Q: A binder at this site faces helices rich in alanine, valine and leucine, bordered by an arginine and a loop bearing glutamates. How can it cover the nonpolar surface while accommodating those charges? The target is a DUF4439 domain-containing protein from Nocardioides, and the binder is a nanobody.

Target: MSGADLASDRLADALQRVLATEHAAVWTFGSLGAATSQSATPELFARVGRAWEEHRDRRDRLHALLLDLGREPVGSEAAYTVPSPIGRPDDVERAAARVERAGTQAWAFLVASTTGGTRRWAAGVLTELAVSAVRFGAEPEPMPGAGDLLPR

Starting nanobody: QWQLVESGGGLVQAGGSLRLSCTASGFTFDVILTGWYRQTAGNEREWVAFITVNDNPNYADSVKGRFTISRDNAKNTVYLQMNSLKPEDTAVYYCATLVLTLGPTAIVTSYWGQGTPVTVSS

This is the structural model for those sequences.
Amino acid sequence: MSGADLASDRLADALQRVLATEHAAVWTFGSLGAATSQSATPELFARVGRAWEEHRDRRDRLHALLLDLGREPVGSEAAYTVPSPIGRPDDVERAAARVERAGTQAWAFLVASTTGGTRRWAAGVLTELAVSAVRFGAEPEPMPGAGDLLPR
Amino acid sequence: QWQLVESGGGLVQAGGSLRLSCTASGFTFDVILTGWYRQTAGNEREWVAFITVNDNPNYADSVKGRFTISRDNAKNTVYLQMNSLKPEDTAVYYCATLVLTLGPTAIVTSYWGQGTPVTVSS
């Protein structure tokens, strides 16, 4: 197996991992949106909706990138298990922040596995996820996924 | 060693202004964001404002229009200009930064300052 084949396989694997994560994020933010009152908490509702759109756009771009590599993009699962975000805006914010932080591990792995334009894009997404988690109320702690990547 | 040092806190009357500074000492890393957080006694820290690597400022709703965050990269310093201060702004203000290091892998690290007290009297 050539070095070019190994690099292409690693890239495809990293892209598939972030795509799988984005499928879950799109589904979860859709569920959080359904559990959020637009009338009672319009700002939170808008924030959840914007996060949904950002995850959808990332999903769509990852899908296209995998097709450009000649790879079959992974599909979404039929269903995901997510704790019901019942009734309280604080529960929605906490769940949203958890999802944004959970996605950072896969995106940090994509950064670690790529070069050039894809690496710059993935680093930008990692930054956006960190910003979004903080906006949903997370402290700027080492991100759970990214924290597992801190040996020197 | 990489450290964050806050300065500029103090006592001020309601309606007054303070400018907080957060200076990084040591060598620079790729910063994801630098921000200000505040904490009153017995409560969790809450974010106030942060600025991203692209100089995009973000503000909590409670401070929009009154606080301005900015960065001087030549001095490795982030500023929080606090105007129209209210007694509710009384807190210890902490500078925090998230840093991304890109090498064979990606590493995200958080750094926190020691805090600078701000008291706004009626």

A: That depends on each side chain's shape and polarity. All structures and binding effects here are model predictions, not experimental findings. Numbering is sequential along each chain, rather than by an antibody scheme. Each variant is made from, and compared with, the reference, meaning the best design so far.

Q: In the binder's CDR3 loop, Leu102 packs against target Val111. What does Leu102Trp do to the interaction?

A: It is predicted to loosen it, so the starting design remains the reference. No reliable binding pose emerges. The indole may be too bulky for the space that leucine occupies.

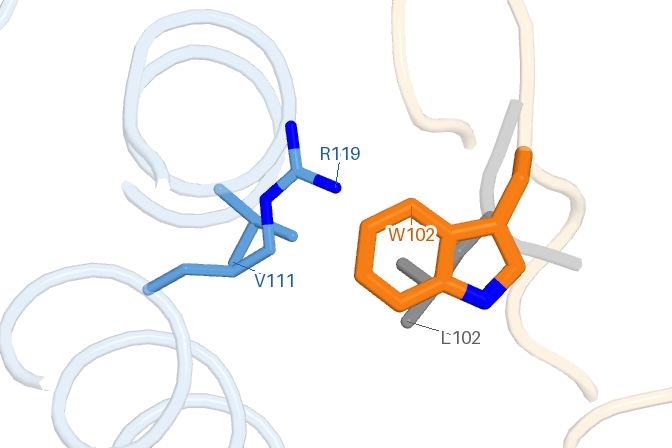
Leu102Trp, with the old side chain in gray, the new one in orange, and target Val111 and Arg119 in blue. Each close-up shows one of several predicted models, with close polar atoms joined by dashes; the text goes by what most predictions agree on, which may be fewer bonds.

Q: Asn58 in CDR2 hydrogen-bonds to target Arg135. Is Asn58His a neutral change for binding?

A: No, it's predicted to be beneficial, and this variant becomes the reference. His58 trades the hydrogen bond for packing against target Val131, and the pose shifts. Binder Ile32, Leu33 and Thr52 gain contacts with target Leu126, Ala130 and Thr127, respectively, while binder Ala106 leaves target Val111. Broader packing along the helix probably outweighs the losses.

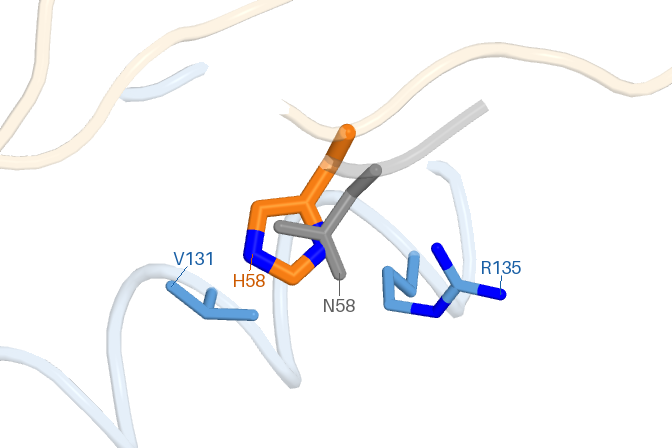
Asn58His beside target Val131 and Arg135.

Q: Val108 in CDR3 only grazes target Ala108, Leu126 and Pro142. Rate Val108Leu as a modification to binding.

A: Harmful, the predictions suggest. The leucine reaches target Leu126 and Met143, but the pose shifts, separating binder Leu100 from target Leu126 and binder Ala106 from target Ala108. Binder Glu44 also nears the like-charged target Glu139. The added reach seems to come at the neighbors' expense.

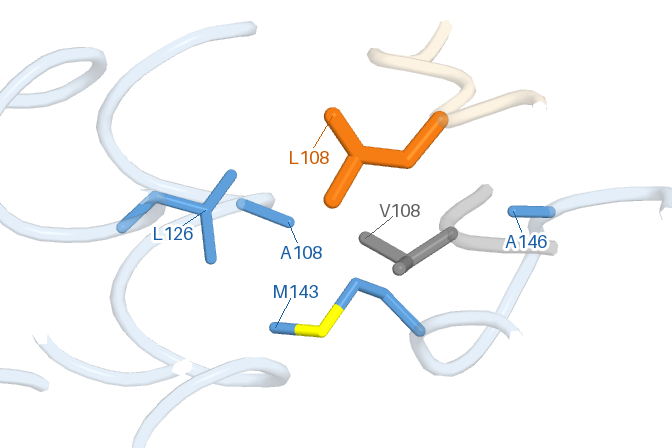
Val108Leu with target Ala108, Leu126 and Met143.

Q: Tyr59 in CDR2 makes only slight contact with target Arg135. What would you expect Tyr59Ala to do to binding strength, if anything?

A: I would expect it to weaken binding. The complex has no dependable predicted arrangement. So faint a contact hardly explains that, though the ring may support the nanobody's own structure.

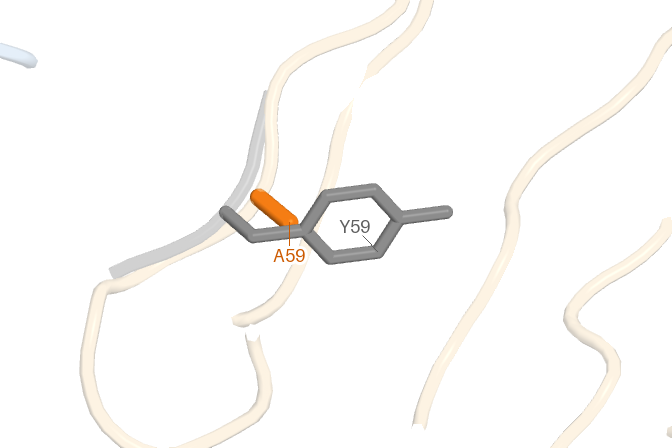
Tyr59Ala, with no target residue close enough to draw.

Q: Binder Val108 still sits at the edge of target Ala108, Leu126 and Pro142. Could Val108Met weaken the interaction?

A: Yes, it is predicted to weaken it greatly, leaving the pose uncertain. Taken with the leucine variant, this suggests that longer side chains fit here less well than compact, beta-branched valine.

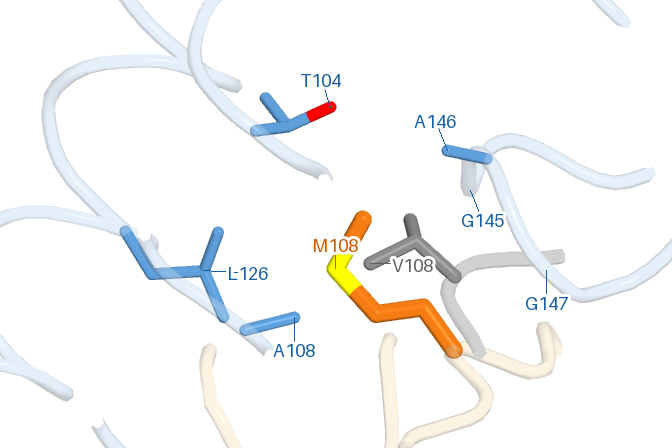
Val108Met near target Thr104, Ala108 and Leu126.

Q: Thr109 in CDR3 brushes target Pro142. Rate Thr109Val: helps, hurts, or neutral?

A: It hurts predicted binding badly, and the nanobody cannot be placed with confidence. Valine has nearly the same shape but a methyl in place of the hydroxyl, so that polar group may matter to the loop's conformation or solvation.

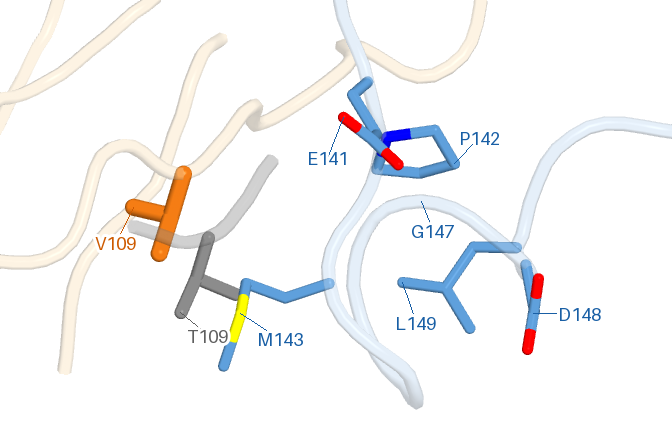
Thr109Val alongside target Glu141, Pro142 and Met143.

Q: Ala106 in CDR3 rests on target Ala108, and its backbone hydrogen-bonds to target Gln105. Say what Ala106Arg does to the interaction.

A: It loosens it sharply in the predictions, which offer no trustworthy pose. A long, charged side chain is probably hard to accommodate against this largely nonpolar stretch of helix.

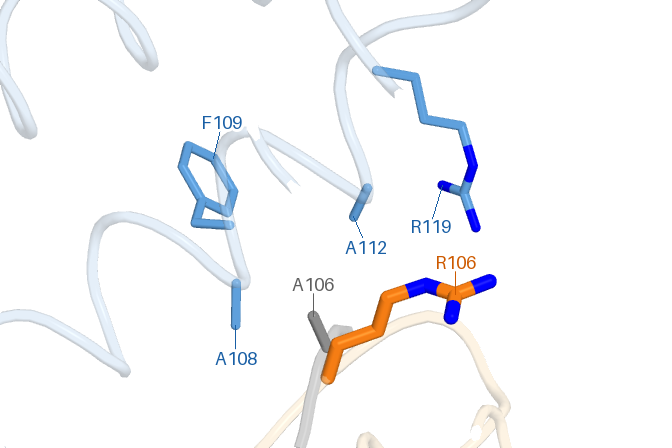
Ala106Arg with target Ala108, Phe109, Ala112 and Arg119.

Q: In the reference's CDR3, Leu102 contacts target Ala112, Thr109 skims target Pro142, and Ser110 hydrogen-bonds to the backbone of target Pro140. Is Leu102Trp + Thr109Val + Ser110Arg neutral?

A: No, it's predicted to be very detrimental, with no well-defined complex. Two of these mutations are already unfavorable alone, so the effect of Ser110Arg cannot be separated out.

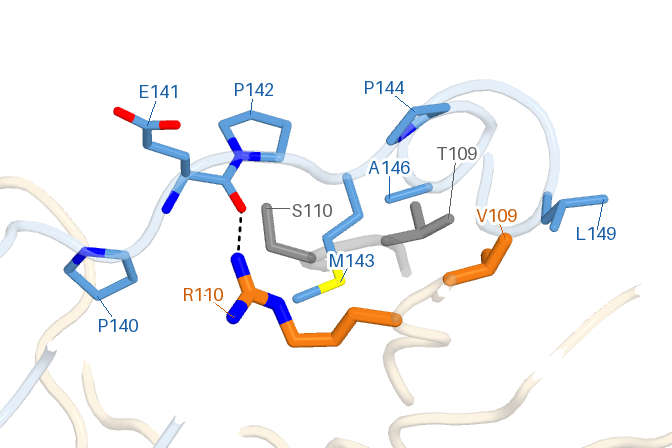
Ser110Arg and Thr109Val near target Pro140, Glu141, Pro142 and Met143.

Q: Phe29 in CDR1 has no persistent contact with the target. How would you rate Phe29Gly?

A: Highly beneficial to predicted binding, and it joins His58 in the new reference. Gly29 makes no lasting contact either, and the gains appear in CDR3. The backbone of binder Val108 hydrogen-bonds to target Gln105, while binder Ser110 packs against target Pro140 and bonds to the backbone of target Glu141. The effect looks indirect: losing the ring, or gaining glycine's flexibility, may let the loops settle differently.

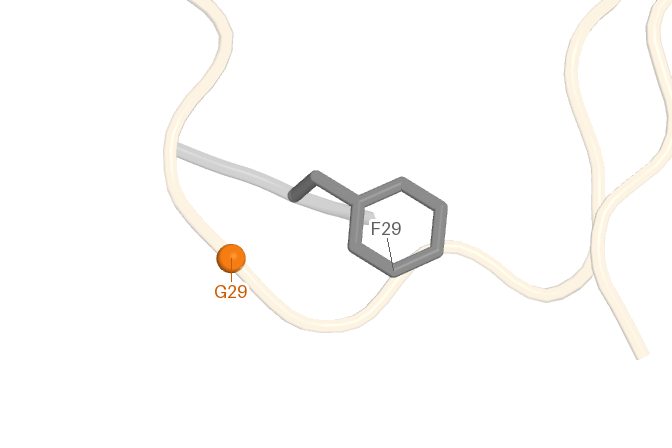
Phe29Gly, with the earlier binder laid onto the variant's pose and no target residue close enough to draw.

Q: Ile32 in CDR1 lies against target Leu126 and Thr127. What would you expect from Ile32Leu?

A: Much weaker predicted binding, without a credible pose. The two residues are isomers, which suggests that the position of the branch matters here, beyond simple hydrophobicity.

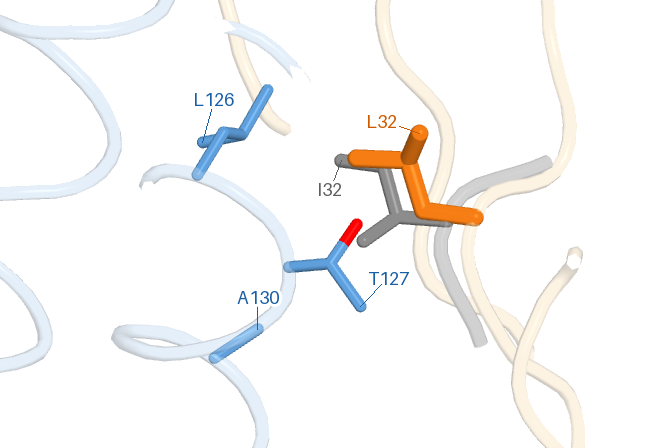
Ile32Leu laid onto the earlier design's pose, beside target Leu126, Thr127 and Ala130.

Q: Gly103 in CDR3 doesn't consistently touch the target. Could Gly103Glu weaken the interaction?

A: Yes, the predicted weakening is large, and the binding geometry is unresolved. Contacts don't explain it. The loop may need a backbone turn that glycine allows, or may tolerate the added charge poorly.

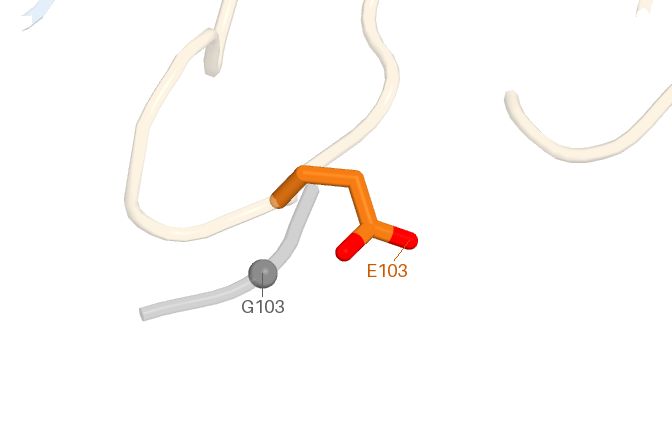
Gly103Glu, with no target residue near enough to show.

Q: Binder Ile32 packs against target Leu126 and Thr127, and Thr52 in CDR2 meets that same threonine. Binder Val108 engages target Gln105 through packing and a backbone hydrogen bond. Does Ile32Ser + Thr52Trp + Val108Leu help, hurt, or do nothing?

A: It hurts severely in the predictions, and no convincing pose is found. Serine removes nonpolar surface, tryptophan adds bulk, and Val108Leu is unfavorable alone in an earlier reference. Any of them could contribute.

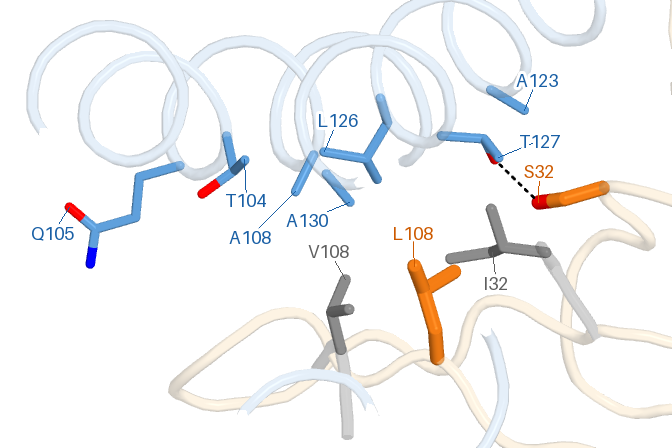
Val108Leu and Ile32Ser with target Gln105, Ala108, Leu126 and Thr127.

Q: In CDR3, Ala106 sits on target Ala108, and Ile107 lightly touches target Gln105. Binder Ser110 packs against target Pro140 and Glu141 and hydrogen-bonds to their backbones. What does Ala106Pro + Ile107Ser + Ser110Thr do to the interaction?

A: It is predicted to tighten it, and all three mutations enter the reference. Pro106 spans target Ala108, Phe109 and Ala112, while Ser107 just brushes target Gln105 and Thr110 only grazes target Met143. Binder His58 gains a hydrogen bond to target Arg135. Against that, binder Tyr37 loses contacts with target Ala138 and Glu139, and binder Glu44 approaches that glutamate. Proline's compact ring plausibly suits the nonpolar helix, but no single mutation can take the credit.

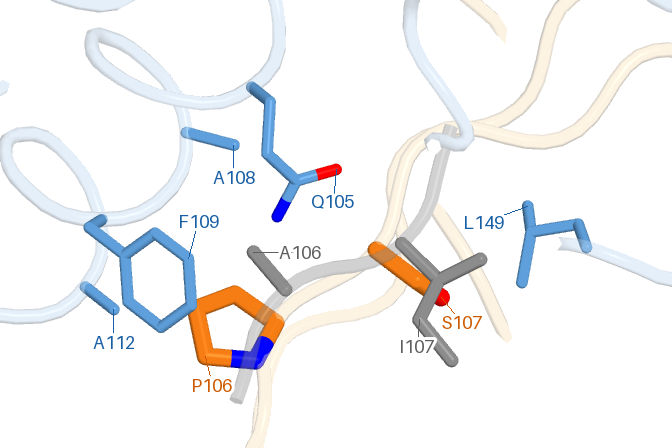
Ala106Pro and Ile107Ser with target Gln105, Ala108, Phe109 and Ala112.

Q: In this reference, binder Ile32 still contacts target Leu126 and Thr127. Is Ile32Leu neutral here?

A: No, it's again predicted to be detrimental. Leucine keeps target Leu126 but loses Thr127. Although binder Leu98 gains target Ala130, binder Phe50 and His58 both lose their contacts with target Arg135. Isoleucine's shape apparently helps seat the binder along this helix.

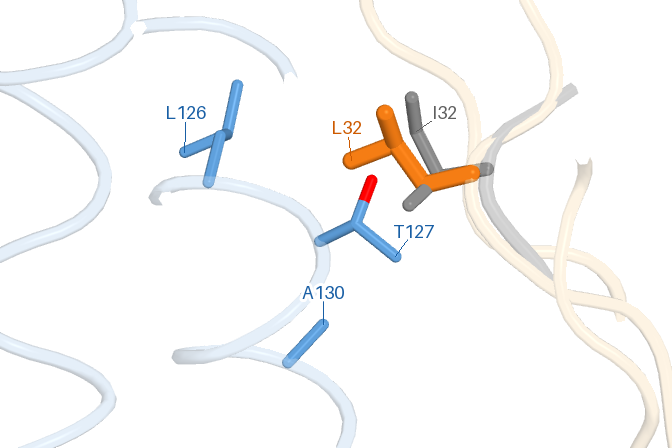
Ile32Leu beside target Leu126, Thr127 and Ala130.

Q: Binder Gly29 and the CDR3 residue Thr101 have no stable target contacts, and binder Thr110 just reaches target Met143. Rate Gly29Phe + Thr101Ile + Thr110Ser as a modification.

A: Very harmful to predicted binding. Phe29 still has no steady partner, Ile101 skims target Leu149 and Leu150, and Ser110 bonds to the backbone of target Glu141. The pose shifts, bringing binder Trp2, Phe27 and Tyr111 onto target Leu149. Meanwhile, binder Phe50 and His58 lose target Arg135, and binder Leu102 loses target Val111. Undoing Phe29Gly may contribute, but the three effects are entangled.

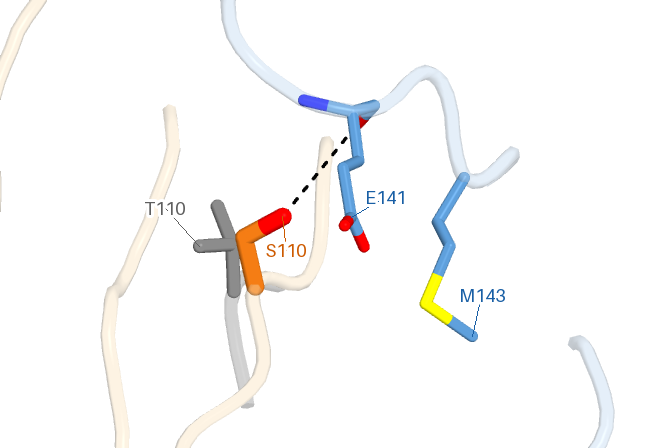
Thr110Ser with target Glu141 and Met143.

Q: What would you expect Ile32Tyr to do, given binder Ile32's packing against target Leu126 and Thr127?

A: Weaken binding, according to the predictions. Tyrosine makes only glancing contact with target Thr127, and the pose shifts. Binder Leu33 picks up that threonine, but binder Phe50 and His58 again let go of target Arg135. The large ring probably cannot sit where isoleucine does.

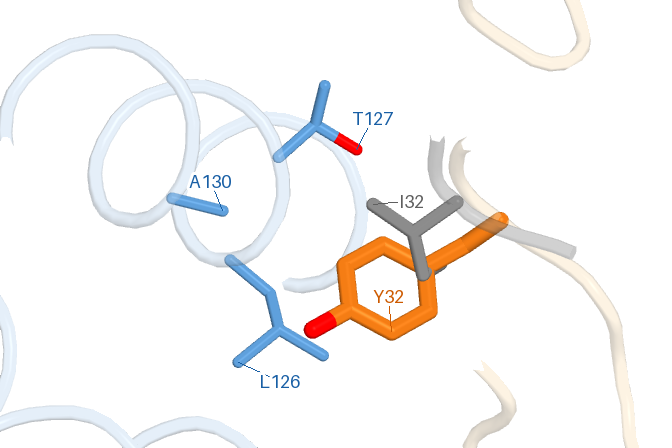
Ile32Tyr near target Leu126, Thr127 and Ala130.

Q: Binder Thr110 has only its marginal contact with target Met143. Could Thr110Val weaken the interaction?

A: Yes, it is predicted to weaken it greatly. Valine merely brushes target Glu141, Met143 and Pro151, and binder Phe50 stops packing against target Arg135. These small changes don't account for so large an effect, though the missing hydroxyl may matter, as at binder position 109.

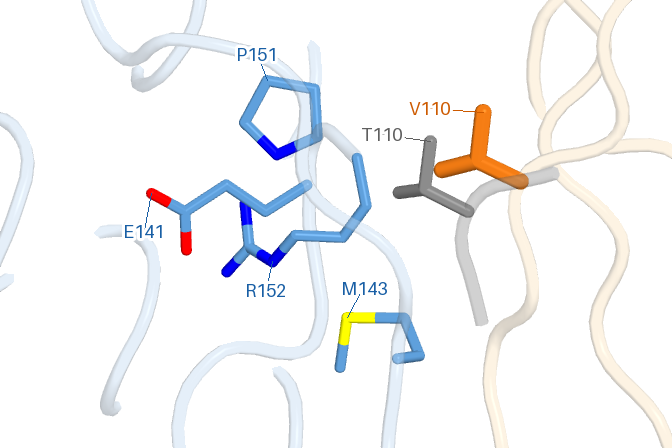
Thr110Val with target Glu141, Met143, Pro151 and Arg152.

Q: Which design comes out best overall?

A: The one carrying Phe29Gly + Asn58His + Ala106Pro + Ile107Ser + Ser110Thr. Its predicted binding is far better than the starting nanobody's, and its interface is modelled with confidence.

Its sequence: QWQLVESGGGLVQAGGSLRLSCTASGFTGDVILTGWYRQTAGNEREWVAFITVNDNPHYADSVKGRFTISRDNAKNTVYLQMNSLKPEDTAVYYCATLVLTLGPTPSVTTYWGQGTPVTVSS

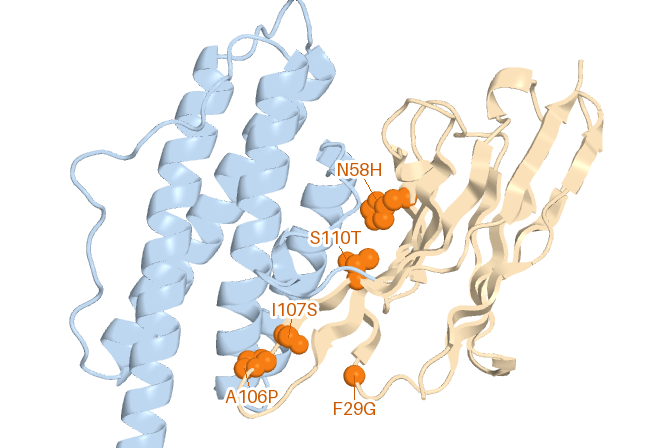
The whole final complex, with the target in pale blue, the binder in pale orange, and side chains that differ from the start as orange spheres.

Q: So what does this target want from a binder?

A: The predictions favor closely fitted, mostly nonpolar packing on its helices. Binder Ile32, Leu33, Trp47, Phe50, Thr52 and His58 cover the target's helical face from Leu126 to Arg135. Isoleucine is the preferred shape at binder position 32, and histidine at 58 offers both packing and a hydrogen bond to the arginine. In CDR3, Leu100, Leu102, Pro106 and Val108 cover the patch formed by target Ala108, Phe109, Val111, Ala112 and Leu126. The framework aromatics Tyr37 and Trp112 rest on target Pro140.

Away from the main contacts, the predictions favor glycine at binder positions 29 and 103, and threonine over valine at 109 and 110. They disfavor leucine or tyrosine at 32, alanine at 59, tryptophan at 102, arginine at 106, and longer side chains at 108. They also argue against gaining new contacts at the cost of the existing fit along the helices.